Interviewer: What are we starting from, and how does it sit? These are the two sequences.

The target, a DNA methylase from Bacillota, or possibly one domain of it: MLKYYPQTIKEYEERIAGYENDVAFAEQHKPQGEDKFCPMTLKGVTYTEKADAGEMLLAICKDYPMSAATEIGSYRGFRIEIYYDTVNAHYCMNLCGKAKHKVDLGSDALGNLTRIENELSKLPARLEAAKTKKAETIAQLETAKEEIKKPFAFEDELKEKTERLNALNIELNLNEKDTSVMDTESEQTEEQPERKCASRER

The starting design, a 72-residue minibinder: SNDESKEDLVDEMPSLMLKLETLLLGEEDEEFDNLAKSAQVVKDDENFPKKRIRALIRDIRKYIKEVKRRKQ

Predicted structure:
């Protein structure tokens, strides 16, 4: 059966639910003022200035001794985790709501804050993309259900047409009985058909 | 090209796996199961390297072509 389709649809449903929650979260905690910055809490201290938060984040990364994700604070309602990605050789942040939103961190304090805001600004588009992917997968499932049926329907129709041709050949040979010999086994060369994926088309 | 985002690459895998499942008529298949396990590892590891994701995508596409060839 088509088991991977339901699994994929479930995964998109989970992604949609997570993003719906987190879009609402981000909307409730919008950045204010000209800096477009909400207070950020890092290591128990709340920073109201973007530059100060950015410098503290760099300092935490510089002193971070472990690769495992470690909670260090919060921003706009999201829990902040940080870890070092040894494979890609840079620090990463997870903004954790119902889903996790990964931000690759660099060496520029203000640049990192921009990356964080850019990631959060993408959530509505990612939600709509997930909805589109779910809808596409559902439509593909319905098409796939029809595609896996076509070989069986084609085989049945081929069998019916073969039987009709054989019956006609017998009738034609009987009508020519005064002058001909019937050879019905020659029409059964396809009696051991291999299964084939072919559409039923007429 | 290295223009593709990791998100785009990761989402391409389900699309290809769904196509492959349909070509296999939803029947049991050992190579499909192996590819699906590999795809799950990629989905579960947020730091999985893009190079290795592309290699998995190539493997899935190769098997799709092989399955199509067998049916012809």

Designer: All the structures and binding outcomes here are computational predictions, and none has been measured. The binder has three helices. The first lays Met17, Leu18 and Glu21 against the target's Tyr4, and the following loop rests on the target's Ile148 and Pro151. The second helix reaches Tyr4 with Phe32 and Lys43, and the loop after it meets the target's strand residues Tyr83, Asp85 and Lys102.

Interviewer: What happens with the mutant L25P+N47D+R54K?

Designer: It is far less likely to bind, by the model, and has no reliable pose. In the starting design, Leu25 rests on the target's Ile148 and Pro151, Asn47 hydrogen-bonds to the target's Tyr83 and Lys102, and Arg54 makes no lasting contact. Proline could both shrink a hydrophobic contact and constrain the loop, but the three replacements can't be separated here. The starting design remains the current lead.

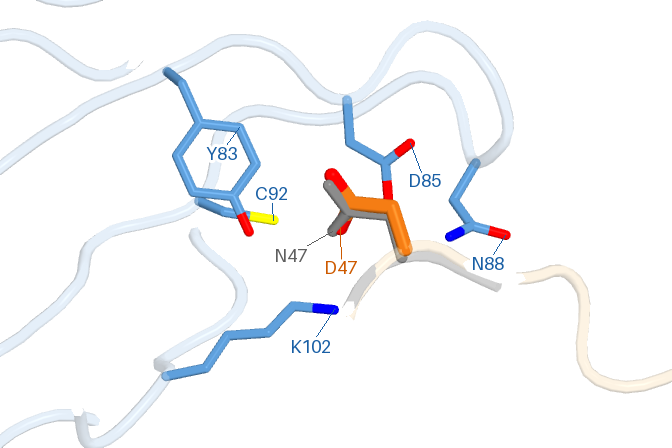
N47D is overlaid on the starting pose near Tyr83, Asp85 and Lys102, with the old side chain gray, the new one orange and target residues blue. Dashes in these pictures mark polar contacts in a single prediction; the discussion ignores those that don't recur across predictions.

Interviewer: And S15D+E46D+N47D?

Designer: This is predicted to strengthen binding. On the first helix, Ser15 had no regular partner, whereas Asp15 forms a salt bridge with the target's Lys133. In the loop, Asp47 keeps its hydrogen bond to the target's Tyr83 and makes a salt bridge with Lys102, though it also sits near the like-charged Asp85. The binder's Asp46 loses the bond to Tyr83 but keeps its backbone bond to Lys102. The two new charge pairs plausibly explain the gain, although no single replacement can take the credit. All three carry forward as the current lead.

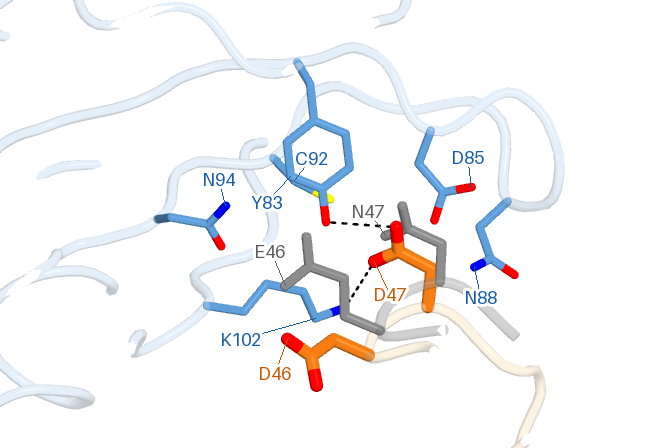
N47D and E46D are shown with the target's Tyr83, Asp85, Asn88 and Lys102.

Interviewer: How about L25G on its own?

Designer: It is inferior by the score. Leu25, in the loop after the first helix, covers the target's Ile148 and Pro151. Glycine only grazes Ile148, and the binder shifts. With no side chain, it probably leaves that hydrophobic patch uncovered and loosens the loop.

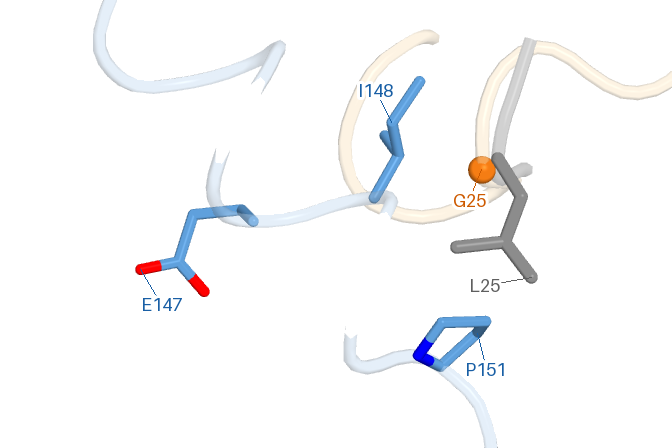
L25G is shown beside the target's Glu147, Ile148 and Pro151.

Interviewer: What does E21K+E66Q+K68Y do?

Designer: It is predicted to weaken binding greatly, and the model can't place it with confidence. The binder's Glu66 and Lys68, on the third helix, have no stable target contact. Its Glu21, however, hydrogen-bonds to the backbone of the target's Lys3, Tyr4 and Tyr5. A carboxylate can accept bonds from backbone NH groups and a lysine side chain cannot, so E21K is the likeliest cause, though it isn't isolated.

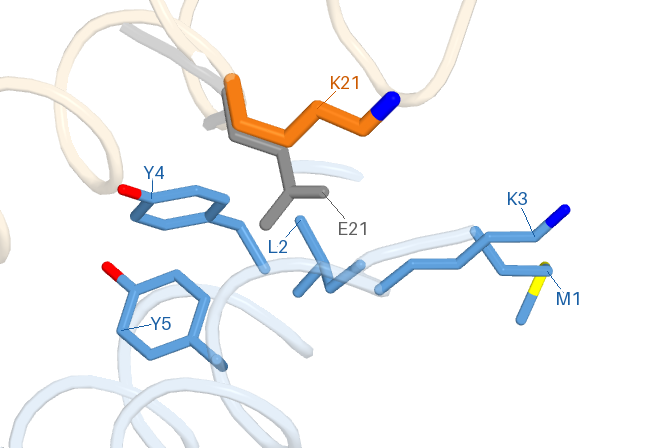
E21K is overlaid on the current lead's pose beside the target's Lys3, Tyr4 and Tyr5.

Interviewer: What about E21D+E28K+K68I?

Designer: By the score, it is far inferior. Asp21 still bonds to the backbone of the target's Lys3 and Tyr4, but loses the bond to Tyr5, and the pose moves. In the binder's loop, Lys28 gives up the faint contact Glu28 had with the target's Lys3, and position 68 stays out of contact. This suggests that position 21 needs glutamate's reach as well as its charge, though the other replacements may contribute.

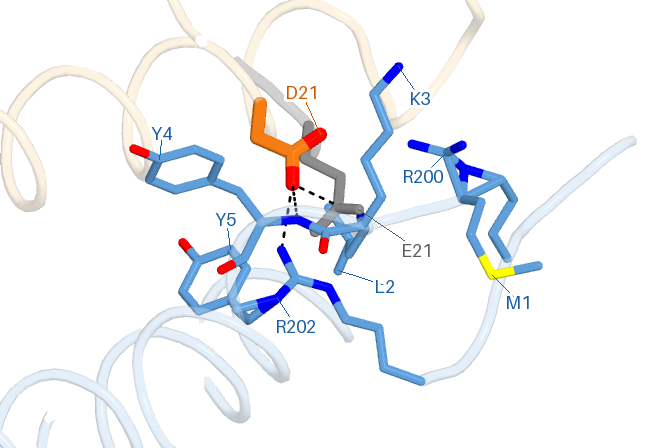
E21D is shown with the target's residues Met1 to Tyr5.

Interviewer: How does P14D fare?

Designer: The model makes it more likely to bind. Pro14, in the first helix, only brushes the target's Tyr4, Thr8 and Tyr12. Asp14 lies against Tyr4 and hydrogen-bonds to it, despite being near the target's negative Glu11. The binder's Glu7 also changes partners, leaving the target's Arg126 for a salt bridge with Arg15 and a hydrogen bond to Tyr19, and the binder's Lys6 no longer sits near the target's like-charged Lys102. The gain may come from the new bonds, from relieving the helix of a proline, or both. This mutant becomes the current lead.

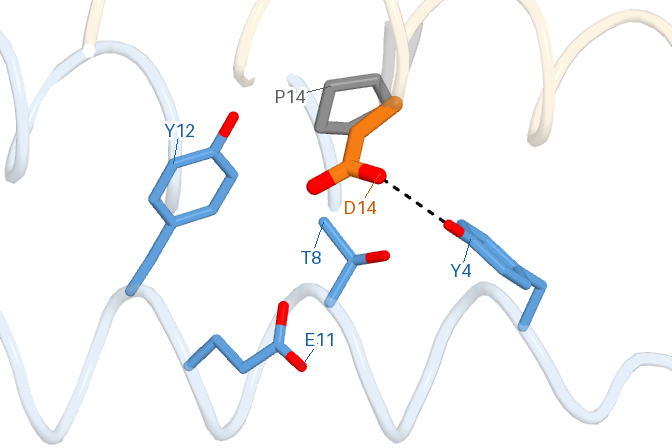
P14D is shown among the target's Tyr4, Thr8, Glu11 and Tyr12.

Interviewer: What comes of E28R+K43S+D46M?

Designer: Predicted binding weakens sharply, with no dependable pose. In the current lead, Lys43 on the second helix hydrogen-bonds to the target's Tyr4 and forms a salt bridge with Glu11. Serine is uncharged and probably too short to do either. Of the two loop residues, Glu28 merely grazes the target's Lys3, and Asp46 bonds to the target's Lys102 through its backbone. I suspect K43S most, but this mutant can't settle that.

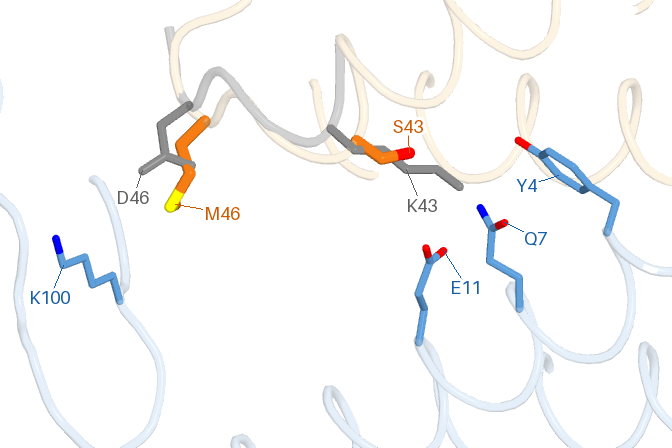
K43S and D46M are overlaid on the current lead's pose with the target's Tyr4, Gln7, Glu11 and Lys100.

Interviewer: And F32V+A36S+Q40R?

Designer: That mutant is much less likely to bind, by the model, which finds no convincing placement. All three sites are on the second helix. Phe32 and Ala36 press against the target's Tyr4, while Gln40 lightly touches the target's Gln7 and Glu11. A smaller residue at 32 and a polar one at 36 could spoil the nonpolar surface around that ring, though arginine's share is unknown.

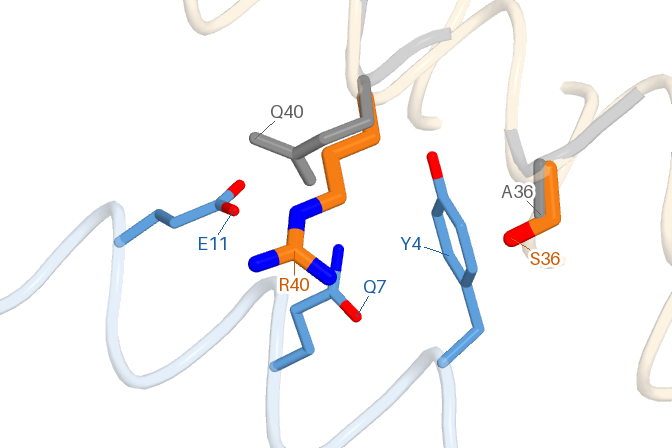
Q40R and A36S are overlaid on the current lead's pose near the target's Tyr4, Gln7 and Glu11.

Interviewer: What does K43L do by itself?

Designer: It is far inferior by the score, and the pose becomes uncertain. Leucine can offer neither the hydrogen bond to the target's Tyr4 nor the salt bridge to Glu11. As the only replacement, it shows that the prediction depends on Lys43, presumably through its charged tip.

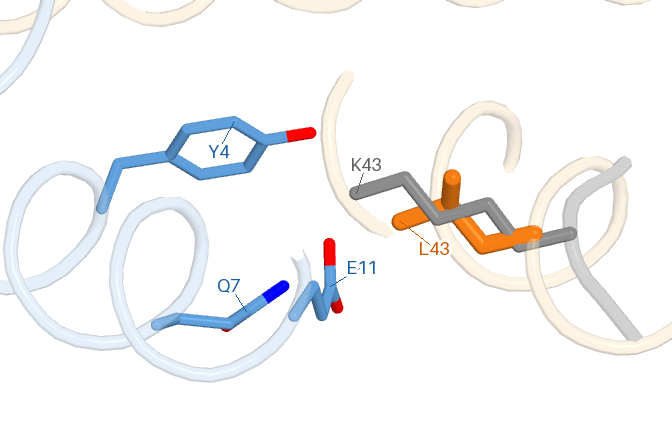
K43L is overlaid on the current lead's pose by the target's Tyr4, Gln7 and Glu11.

Interviewer: What about A36E?

Designer: It is predicted to weaken binding severely, leaving no trustworthy pose. The binder's Ala36 fits its small methyl group against the target's Tyr4. Glutamate is larger and charged, so it probably crowds the ring or sits where it can't be properly hydrated.

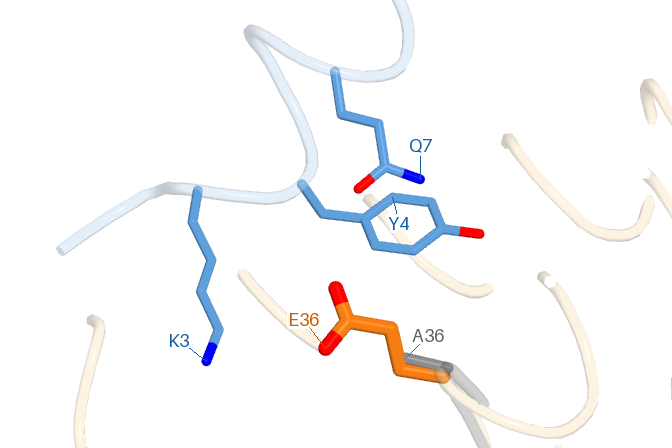
A36E is overlaid on the current lead's pose next to the target's Lys3, Tyr4 and Gln7.

Interviewer: How does G26F turn out?

Designer: By the model, binding is far less likely. The loop residue Gly26 just touches the target's Met1, Leu2 and Ile148. Phenylalanine does settle against Ile148, but the binder moves. Its Thr22 loses the target's Ala144, its Leu25 loses Pro151, and its Asp46 loses the backbone bond to Lys102. The bulky ring seems to gain one contact by displacing several others.

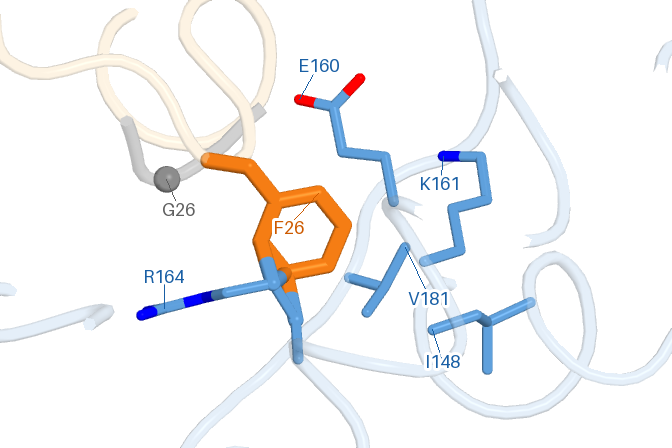
G26F is shown near the target's Ile148, Lys161 and Arg164, with the earlier binder overlaid on the mutant's pose.

Interviewer: And E7A+L18V+E28D?

Designer: The score puts it well below the current lead. Ala7 loses the salt bridge to the target's Arg15 and the hydrogen bond to Tyr19. Further along the first helix, Val18 still meets the target's Tyr4 and Tyr5, with a backbone bond to the latter, but no longer reaches Thr8. Asp28 loses a faint contact with the target's Lys3, and the binder's Asp11 comes away from the target's Lys133. Each shorter side chain gives something up, so the cost may be shared.

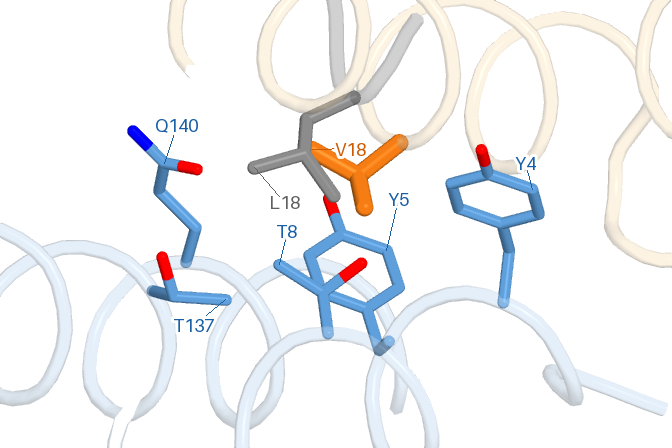
L18V is shown with the target's Tyr4, Tyr5, Thr8, Thr137 and Gln140.

Interviewer: What happens with D11K+F32A+D46N?

Designer: A large weakening of binding is predicted, and no pose is well supported. The binder's Asp11, on the first helix, pairs with the target's Arg15, hydrogen-bonds to Tyr12 and touches Lys133. Lysine there would put a positive charge among positive neighbours. Ala32 also removes a ring from beside the target's Tyr4, while Asn46 could in principle keep the backbone bond to the target's Lys102. The first two are plausible causes, but neither is isolated.

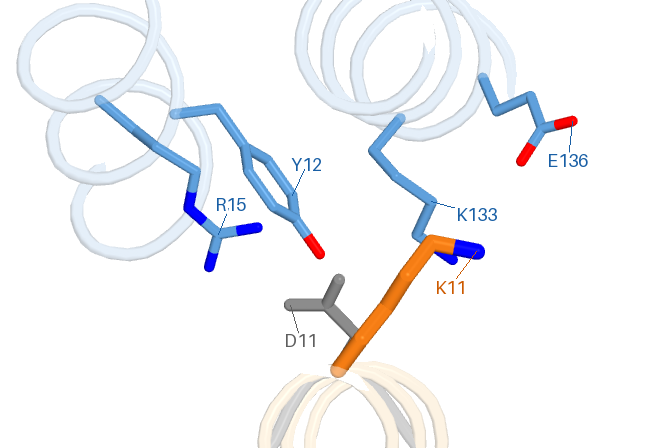
D11K is overlaid on the current lead's pose near the target's Tyr12, Arg15 and Lys133.

Interviewer: How about E21I+T22I+L25I?

Designer: It is greatly inferior by the score and lacks a reliable pose. Isoleucine's side chain can't reproduce the bonds from Glu21 to the target's backbone, or the one from Thr22 to the target's Tyr5. At 25 it stays hydrophobic but presents a different shape to the target's Ile148 and Pro151. The end of the first helix appears to need its polar groups, although the three effects are mixed.

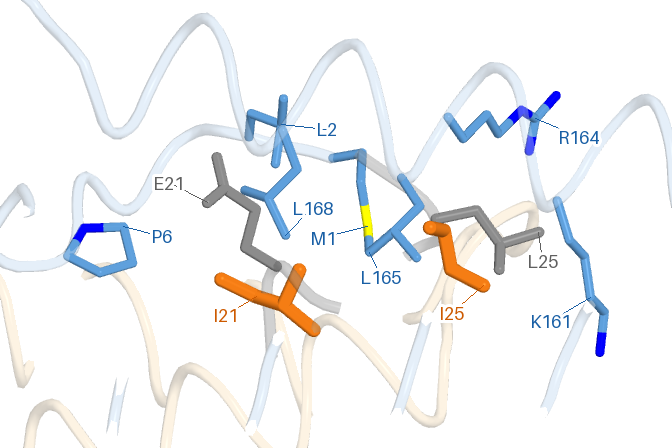
E21I and L25I are shown with target residues including Met1, Leu2, Pro6 and Arg164.

Interviewer: What does K43M give?

Designer: The model rates it much less likely to bind and can't position it confidently. Methionine is long and flexible like lysine, but has no amino group for the target's Tyr4 and Glu11. Together with the leucine result, this suggests that shape alone isn't enough here.

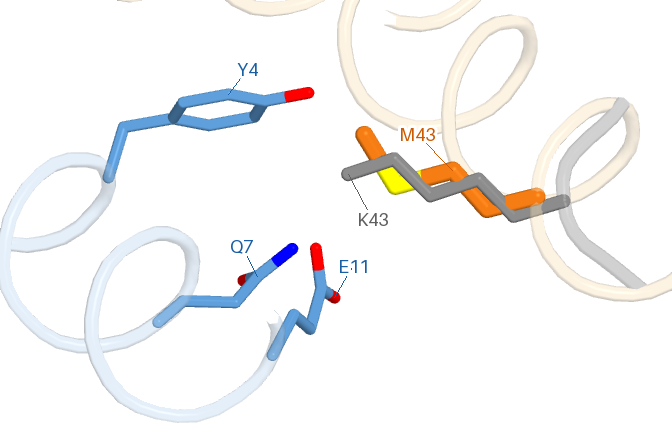
K43M is overlaid on the current lead's pose beside the target's Tyr4, Gln7 and Glu11.

Interviewer: And K43P?

Designer: It is predicted to weaken binding by a wide margin. Proline keeps only a glancing contact with the target's Glu11, and the binder shifts. Its Asp14 picks up the target's Thr8, but its Glu7, Leu25 and Asp46 lose contacts with the target's Tyr19, Ile148 and Lys102, respectively. The missing amino group is again the likely cause, and proline may also distort the second helix.

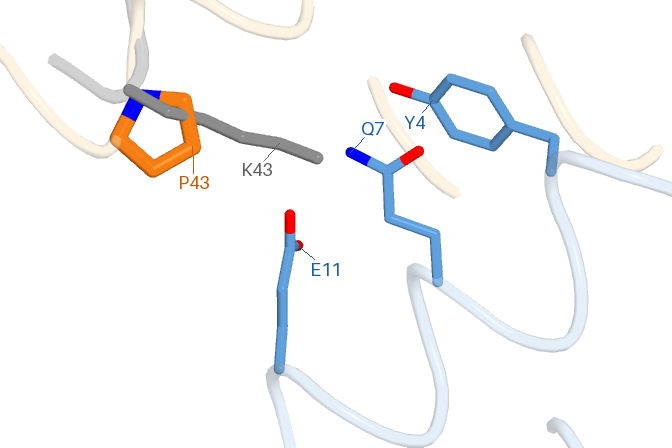
K43P is shown with the target's Tyr4, Gln7 and Glu11.

Interviewer: What about D14E?

Designer: By the score, it is inferior. Glu14 keeps the hydrogen bond to the target's Tyr4, adds one to Thr8 and remains near Glu11. However, the binder's Lys43 loses its own bond to Tyr4, and its Glu7 no longer rests against the target's Tyr19. The longer side chain may disturb the arrangement around Tyr4 by more than the extra bond is worth.

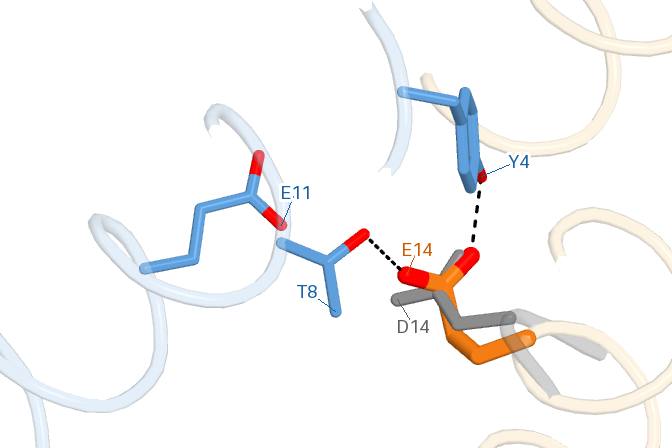
D14E is shown by the target's Tyr4, Thr8 and Glu11.

Interviewer: Which design comes out best overall?

Designer: The one carrying P14D+S15D+E46D+N47D. It is far superior to the start by the score, and its interface is confidently predicted.

Its sequence is: SNDESKEDLVDEMDDLMLKLETLLLGEEDEEFDNLAKSAQVVKDDDDFPKKRIRALIRDIRKYIKEVKRRKQ

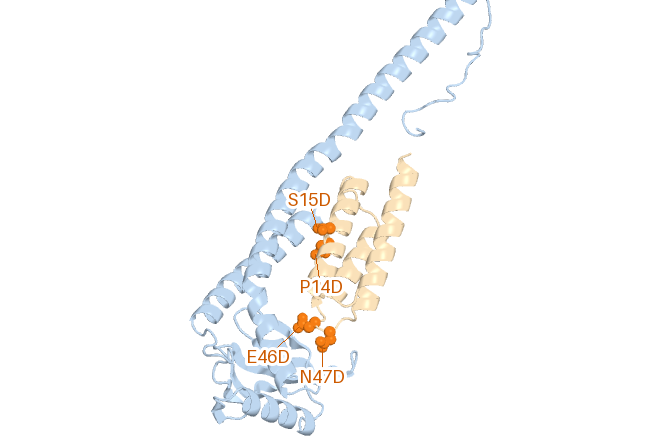
The final complex is shown with the target pale blue, the binder pale orange and the side chains that differ from the start as orange spheres.

Interviewer: So what does this target want from a binder?

Designer: The predictions favor a close fit around the target's Tyr4. The binder's Met17, Leu18, Phe32 and small Ala36 supply nonpolar contact, while Asp14 and Lys43 hydrogen-bond to it, with Lys43 also pairing with the target's Glu11. Nearby, they favor Glu21 against the target's backbone, Thr22 against its Tyr5, and Leu25 on its Ile148 and Pro151.

Further out, they favor acids facing the target's positive residues: Glu7 and Asp11 toward Arg15, Asp15 toward Lys133, and Asp47 toward Lys102. The support is clearest at binder positions 14, 25, 26, 36 and 43, where single replacements isolate the effect. There, the predictions argue against proline or the longer glutamate at 14, stripping the side chain from 25, a bulky ring at 26, a large charged residue at 36, and giving up the lysine at 43.